# A minibinder against a bacterial epimerase/aldolase

The target is a bacterial ribulose-5-phosphate 4-epimerase/fuculose-1-phosphate aldolase, possibly a single domain of it.

Target sequence: MSFAHSPAGRIAESGPLSEAEQQTRIDLAAAYRLAALNGWDDLIYTHISASVPGEPGHFLINPFGLAFDEVCASNLVKIDIAGNIVGASEHPVNATGFALHAAVHAARDDAFCVLSCRL

Starting binder, 74 residues: MLRIYFSLLKADEGEIYYEIDEKALEEIEKILNGEYVLKADNLEEALKEIKKRFKEIKEEKDGDYFPIIVIVKD

A model of the two together, with the target as the first chain:
């Protein structure tokens, strides 16, 4: 057993994002861009959430305060079922807007993505 | 392959989800038991199918609707 005492860059146990999470972030960001193109983003209750593969109970959702066409893979916010941010984020989330998504995700553990929008 | 459960609520019913109460839970259960509506290979295709269905619904129904869509991986 060796103690790696170098503070070199605060070696994170988590490391880089999994390929599955990175792909999910790319896909979800594209979904938000498509929602913007279709005009689905002009309602305050429109949200898209996706489960993080390999991390039960963790989800991705849009950052509060950004337009859907400003959402990208890197600024999506990871949250738990209660709406608490997991890890670091420059933006908050709309926890009230996530409540419906959380109930669906809790009731269906096979739900990959939940979309709420207004026609 | 993705399966897309598609449920419609009228717009005034959407406000009940600000407070998760007994009525909101009943409506969520109806959403979870909705019919399979669409299939798609990936999320991008799913959104295109959802858009097509939204246009059909707007042509067929009066009023504002609040779709809840649950996408499940097969």

Structures and outcomes alike are computed predictions, with nothing measured in a laboratory.

The site combines an exposed strand with largely nonpolar helical surfaces. Binder strand 3 pairs with the target backbone between F112 and C117. Binder helices 1 and 2 cover the target from T96 to R108, while helix 3 lies against target A31, L34, N38 and W40. Each design mutates the parent, meaning the best binder so far.

## 1. I71W, V72N, K73M

Predicted binding after I71W, V72N and K73M is worse than the parent's. Binder I71 originally hydrogen-bonds to the backbone of target F112 and C113, and its neighbors touch target D110 and F112. The mutant cannot be placed reliably, but bulky tryptophan or asparagine, a poor strand former, may disturb the pairing. The parent stays.

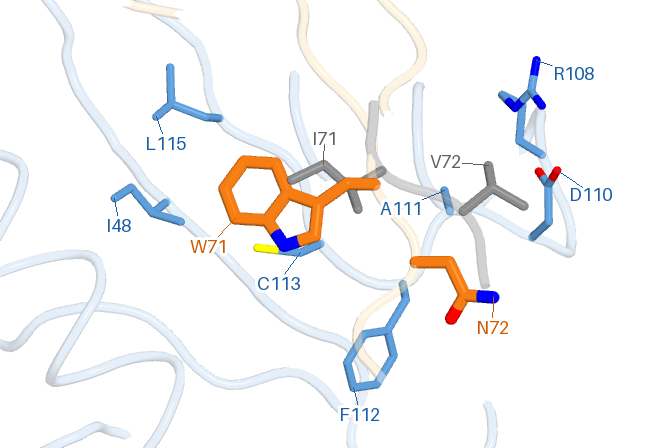
I71W and V72N near target D110, F112 and C113, with old side chains gray, new ones orange and target residues blue. Throughout, dashed lines are the polar contacts of just the one model drawn; the description keeps to bonds found in a majority of the models.

## 2. L43W, I57F, Y65W

The L43W, I57F, Y65W form is predicted to grip less tightly and is dropped. In the parent, L43 rests on target A31, Y65 grazes target L119, and I57 lacks a steady partner. Every replacement is larger, so crowding is plausible, though no dependable model shows it.

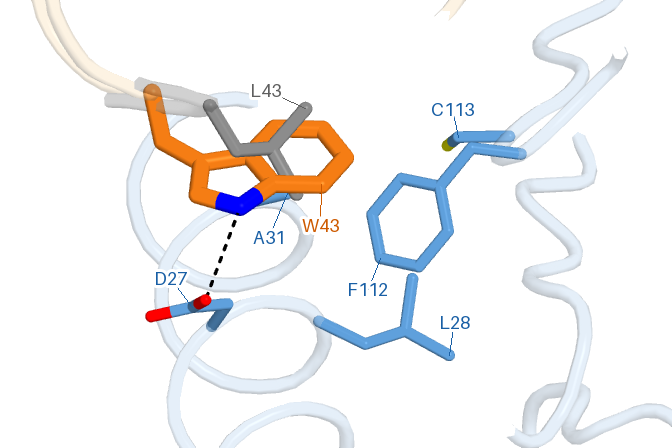
L43W near target D27, L28 and A31.

## 3. L32F, L47E, K58N

With L32F, L47E and K58N, computed affinity falls sharply, and the parent stays. Its L32 meets target V104, A107 and R108, L47 meets target A31 and L34, and K58 skims target L119. The mutant's placement is uncertain. Burying glutamate among nonpolar groups could be costly, but that effect is not isolated.

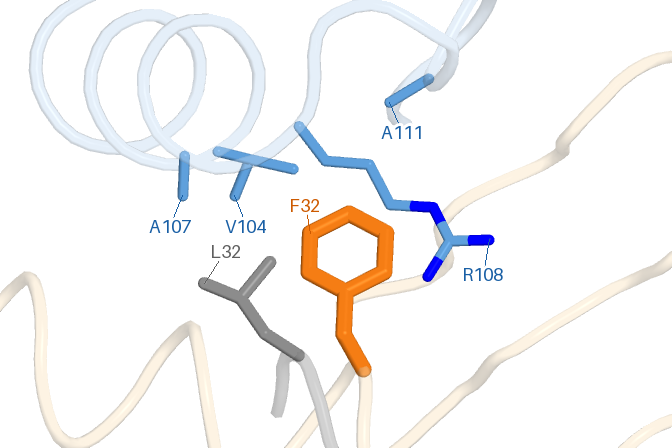
L32F near target V104, A107 and R108.

## 4. I31V, L47M

Modelled binding by the I31V, L47M variant surpasses the parent's, and both mutations carry forward. Binder M47 keeps leucine's contacts with target A31 and L34 and also reaches W40 and L115. Its longer, flexible chain probably fills this hydrophobic recess better. Binder position 31 has no steady contact in either form, though it could contribute indirectly.

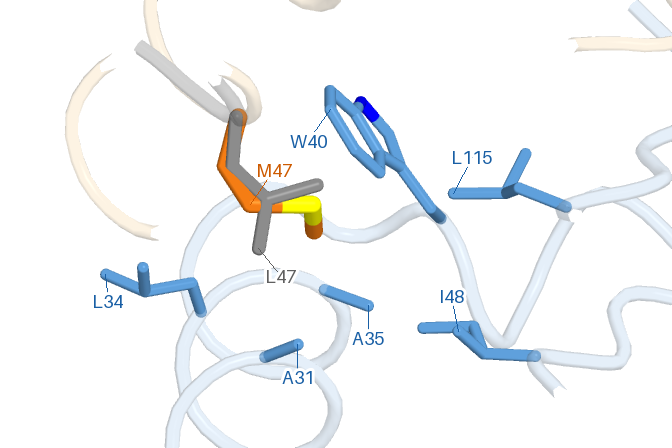
L47M among target A31, L34, W40 and L115.

## 5. Y17L, F66M, I68V

The Y17L, F66M, I68V variant shows better predicted binding and becomes the parent. Binder position 17 keeps target L100 but gives up Y45, whose backbone now hydrogen-bonds to binder Y18. Binder position 66 trades target C117 for Y45 while retaining R118, and binder V68 eases away from target L100. Slimmer side chains may let this region settle together.

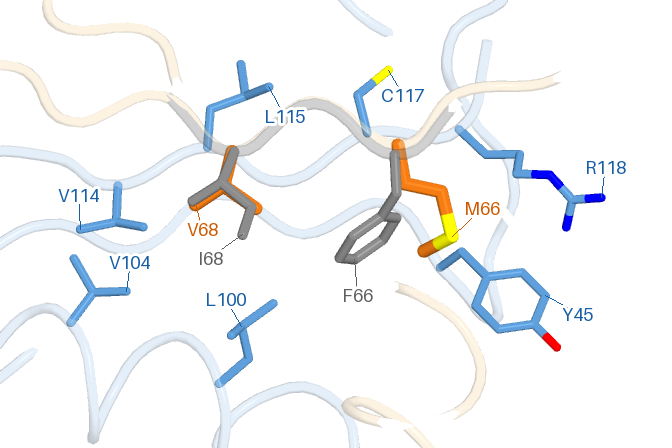
F66M and I68V near target Y45, L100 and R118.

## 6. I28Y, K73R

Predicted binding after I28Y and K73R is on par with the parent's, so neither is kept. Binder Y28 holds target A103 and V104 but loses L100, while R73 lies against target F112 as lysine does. Binder Y18 loses its hydrogen bond to target Y45, suggesting that this bond is dispensable.

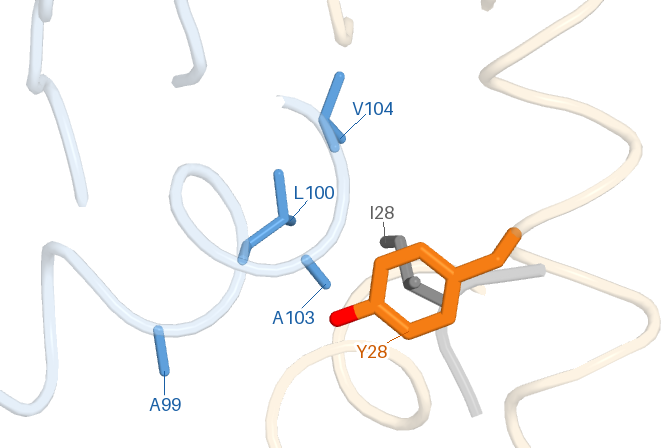
I28Y near target L100, A103 and V104.

## 7. D21N, D64E, I69V

The D21N, D64E, I69V form is expected to grip just as tightly, and the parent stays. Binder N21 loses a faint contact with target A99, while the longer E64 forms a salt bridge with target R118. Binder V69, still a branched strand former, preserves the backbone bond and packing with target L115.

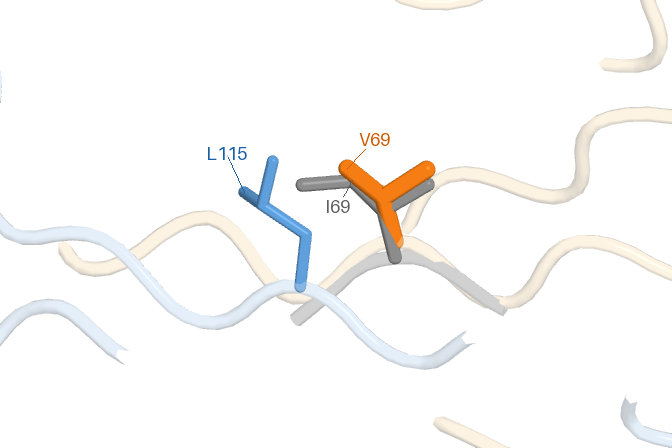
I69V beside target L115.

## 8. Y18F, M47L, V68I

With Y18F, M47L and V68I, predicted affinity slips, and the design is discarded. Lacking a hydroxyl, binder F18 loses hydrogen bonds to target Y45 and S116, and it also leaves T96, G97 and L100. Binder L47 falls short of target L115, although I68 presses more firmly on target L100. Either set of losses could be responsible.

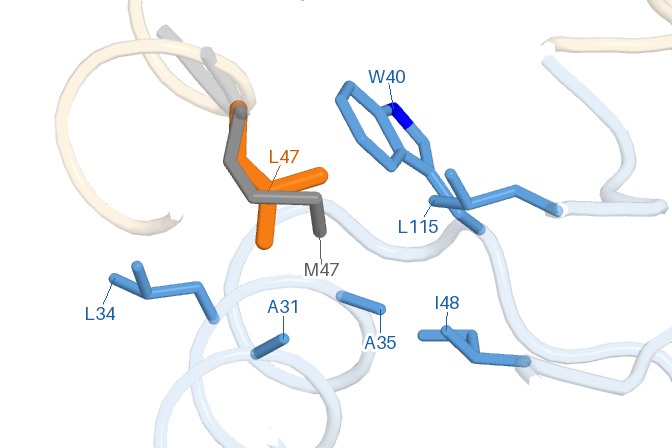
M47L near target L34, W40 and L115.

## 9. E15Q, P67H, V70I

Computed binding by the E15Q, P67H, V70I variant trails that of the parent, which remains. Neutral binder Q15 loses target Y45 and the salt bridge to R118. Binder H67 keeps its backbone bond to target C117 without the packing, neighboring Y65 loses its backbone bond to target L119, and I70 loses target A111. Lost charge pairing and a loosened strand may both contribute.

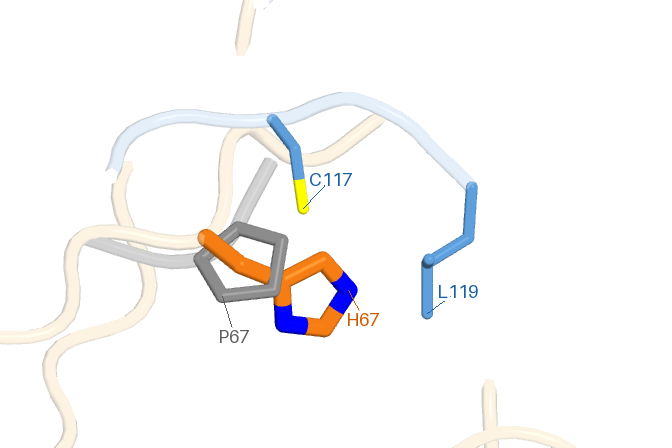
P67H beside target C117 and L119.

## 10. A11Q, L25N

The A11Q, L25N variant shows poorer predicted binding and is dropped. Binder Q11 only brushes target Y45 and R118, while polar N25 loses leucine's contact with target A103. Binder M66 also leaves target Y45 and R118. The glutamine apparently offers little in return for this lost packing.

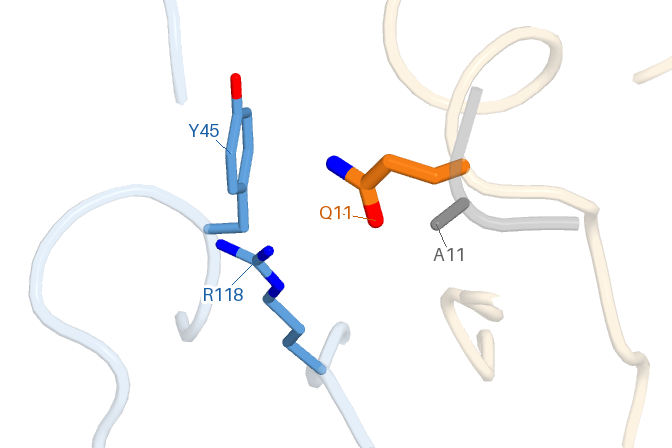
A11Q near target Y45 and R118.

## 11. I28L, M47L, V68I

Modelled binding after I28L, M47L and V68I is worse, so the parent stands. Binder L28 loses target L100 as I68 closes on it, and binder L47 again misses target L115. Design 8 shares the reversions at 47 and 68, which suggests that at least one is harmful without separating them.

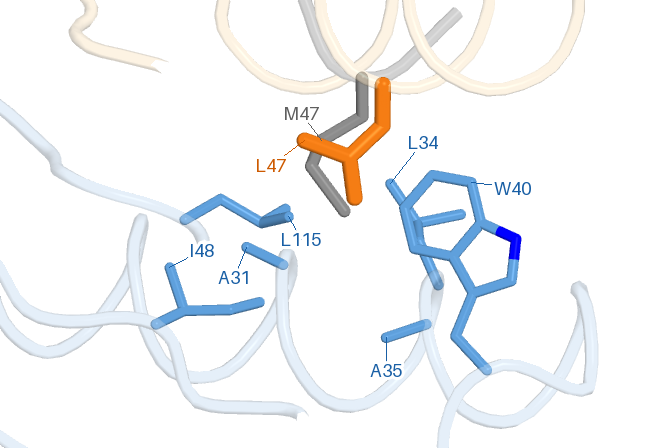
M47L among target A31, W40 and L115.

## 12. A11V, D64A

The A11V, D64A form is predicted to hold less tightly and is set aside. Both binder positions make only glancing contact with target R118 before and after, while binder M66 loses target Y45 and R118. Removing a negative charge near the arginine may weaken attraction even without a steady salt bridge.

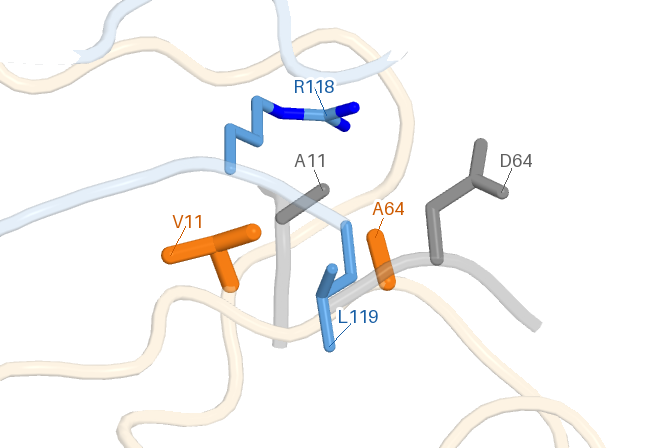
D64A and A11V near target R118 and L119.

## 13. F6L, K23D, L38A

With F6L, K23D and L38A, predicted affinity climbs, and all three carry forward. None steadily touches the target in either form, so direct contacts do not explain the gain. Elsewhere, binder I50 and I71 now reach target L115, and K73 gains a backbone hydrogen bond to target D110. An adjustment within the binder's fold may seat it better.

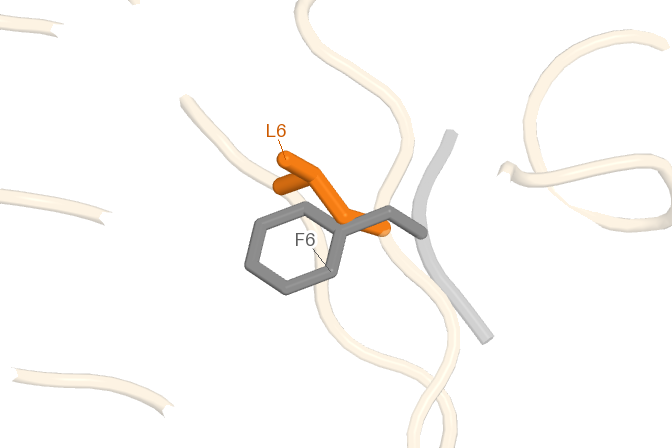
F6L, with no target residue close enough to draw.

## 14. L2R, L17Q, I28W

Predicted binding by the L2R, L17Q, I28W variant falls behind the parent's, and none is kept. Binder R2, like leucine, skims target F112, and Q17 picks up faint contacts with target T96 and A99. Binder W28 adds target V104, but L32 loses it, and binder I50 and I71 lose target L115. Tryptophan may displace its neighbors, or the polar replacements may unsettle the fold.

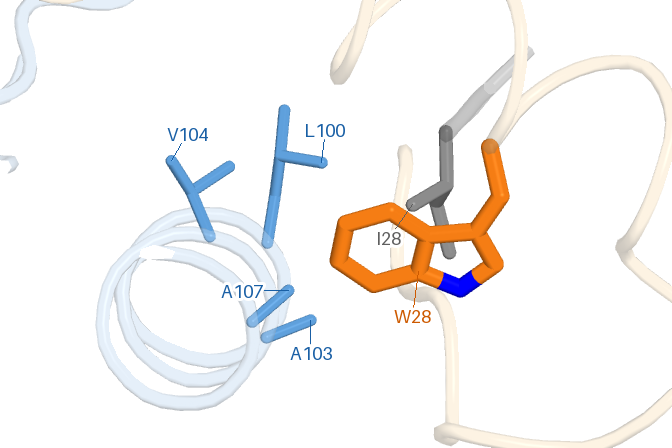
I28W near target A103 and V104.

## 15. I28Y, N42S

The I28Y, N42S variant shows essentially unchanged computed binding, and the parent stays. Binder Y28 adds target L100 to its contact with A103, while position 42 remains off the interface. Binder E15 gains a salt bridge with target R118 as L32 loses target R108, changes that may offset each other.

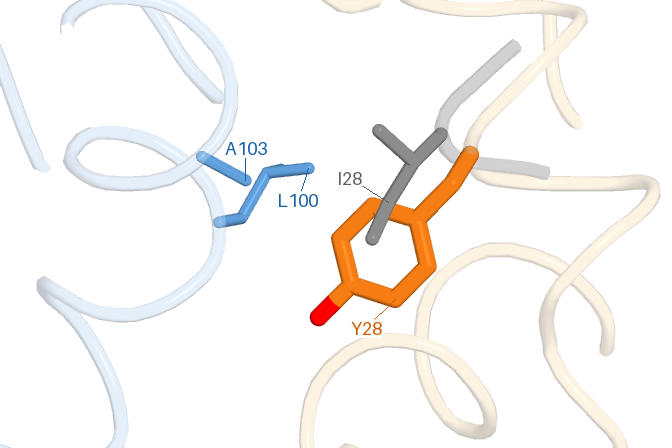
I28Y beside target L100 and A103.

## 16. N42S, K55E, D64E

Predicted binding after N42S, K55E and D64E roughly matches that of the parent, which is retained. Binder positions 42 and 55 have no steady target partners, and either acid at 64 pairs with target R118. Binder I50 and I71 lose target L115 without evident cost, so those contacts alone are unlikely to explain design 13.

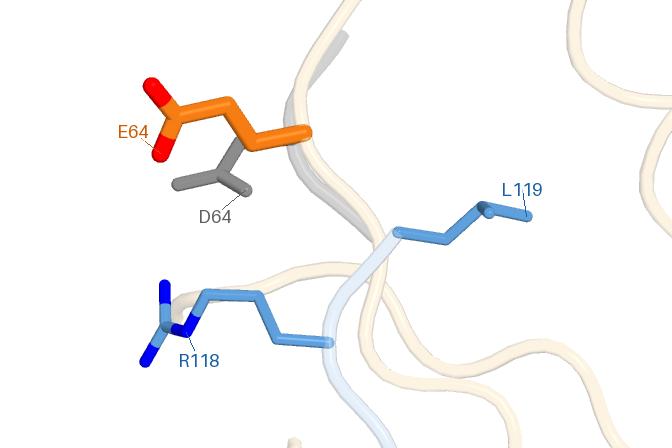
D64E near target R118 and L119.

## 17. E15I, I28F, I69V

The E15I, I28F, I69V form is modelled to grip about as tightly and is not adopted. Binder I15 gains target Y45, and F28 spreads from target A103 to L100, V104 and A107. Binder V69 keeps its hold on target L115, while I50 and I71 lose theirs. Broader coverage of the helix brings no evident net benefit.

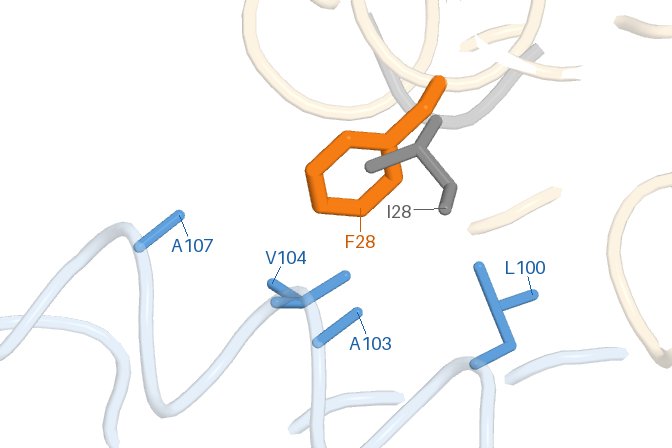
I28F among target L100, A103, V104 and A107.

## What the target wants

Design 13 is the best overall, with a confidently modelled interface and far better predicted binding than the start. It carries F6L, Y17L, K23D, I31V, L38A, L47M, F66M and I68V.

Final sequence: MLRIYLSLLKADEGEILYEIDEDALEEIEKVLNGEYVAKADNLEEAMKEIKKRFKEIKEEKDGDYMPVIVIVKD

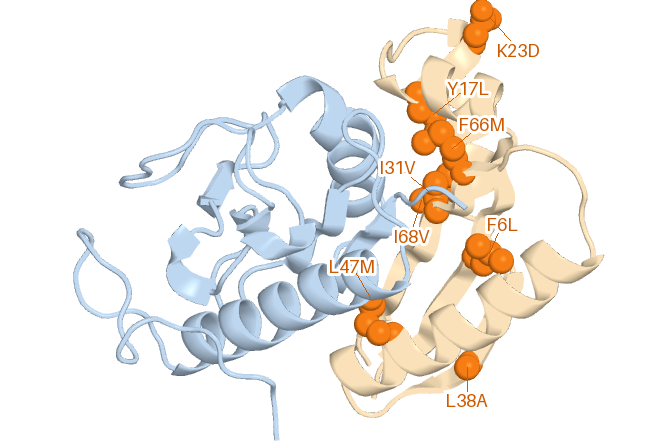
The final complex, with the target pale blue, the binder pale orange and mutated side chains as orange spheres.

The predictions favor a paired strand, with binder Y65, P67, I69, I71 and K73 hydrogen-bonding to the target backbone between D110 and L119. Proline at 67 and branched aliphatic residues from 68 to 72 suit this strand, and valine is tolerated at 69.

Alongside it, they favor flexible, nonpolar methionine at binder 47, reaching target W40 and L115. Hydrophobic binder L43, I50 and F54 extend this patch, and K51 hydrogen-bonds to target N38. Binder Y18, I28 and L32 cover the target from T96 to R108, with tyrosine or phenylalanine tolerated at 28. Either acid at binder 64 complements target R118.

The predictions disfavor designs with glutamate or leucine at binder 47, polar residues at 25, 67 or 72, alanine at 64, or tryptophan at 28, 43, 65 or 71. Every mutation comes with others, so these preferences are inferences. Together they point to an undisturbed strand flanked by closely fitting nonpolar side chains.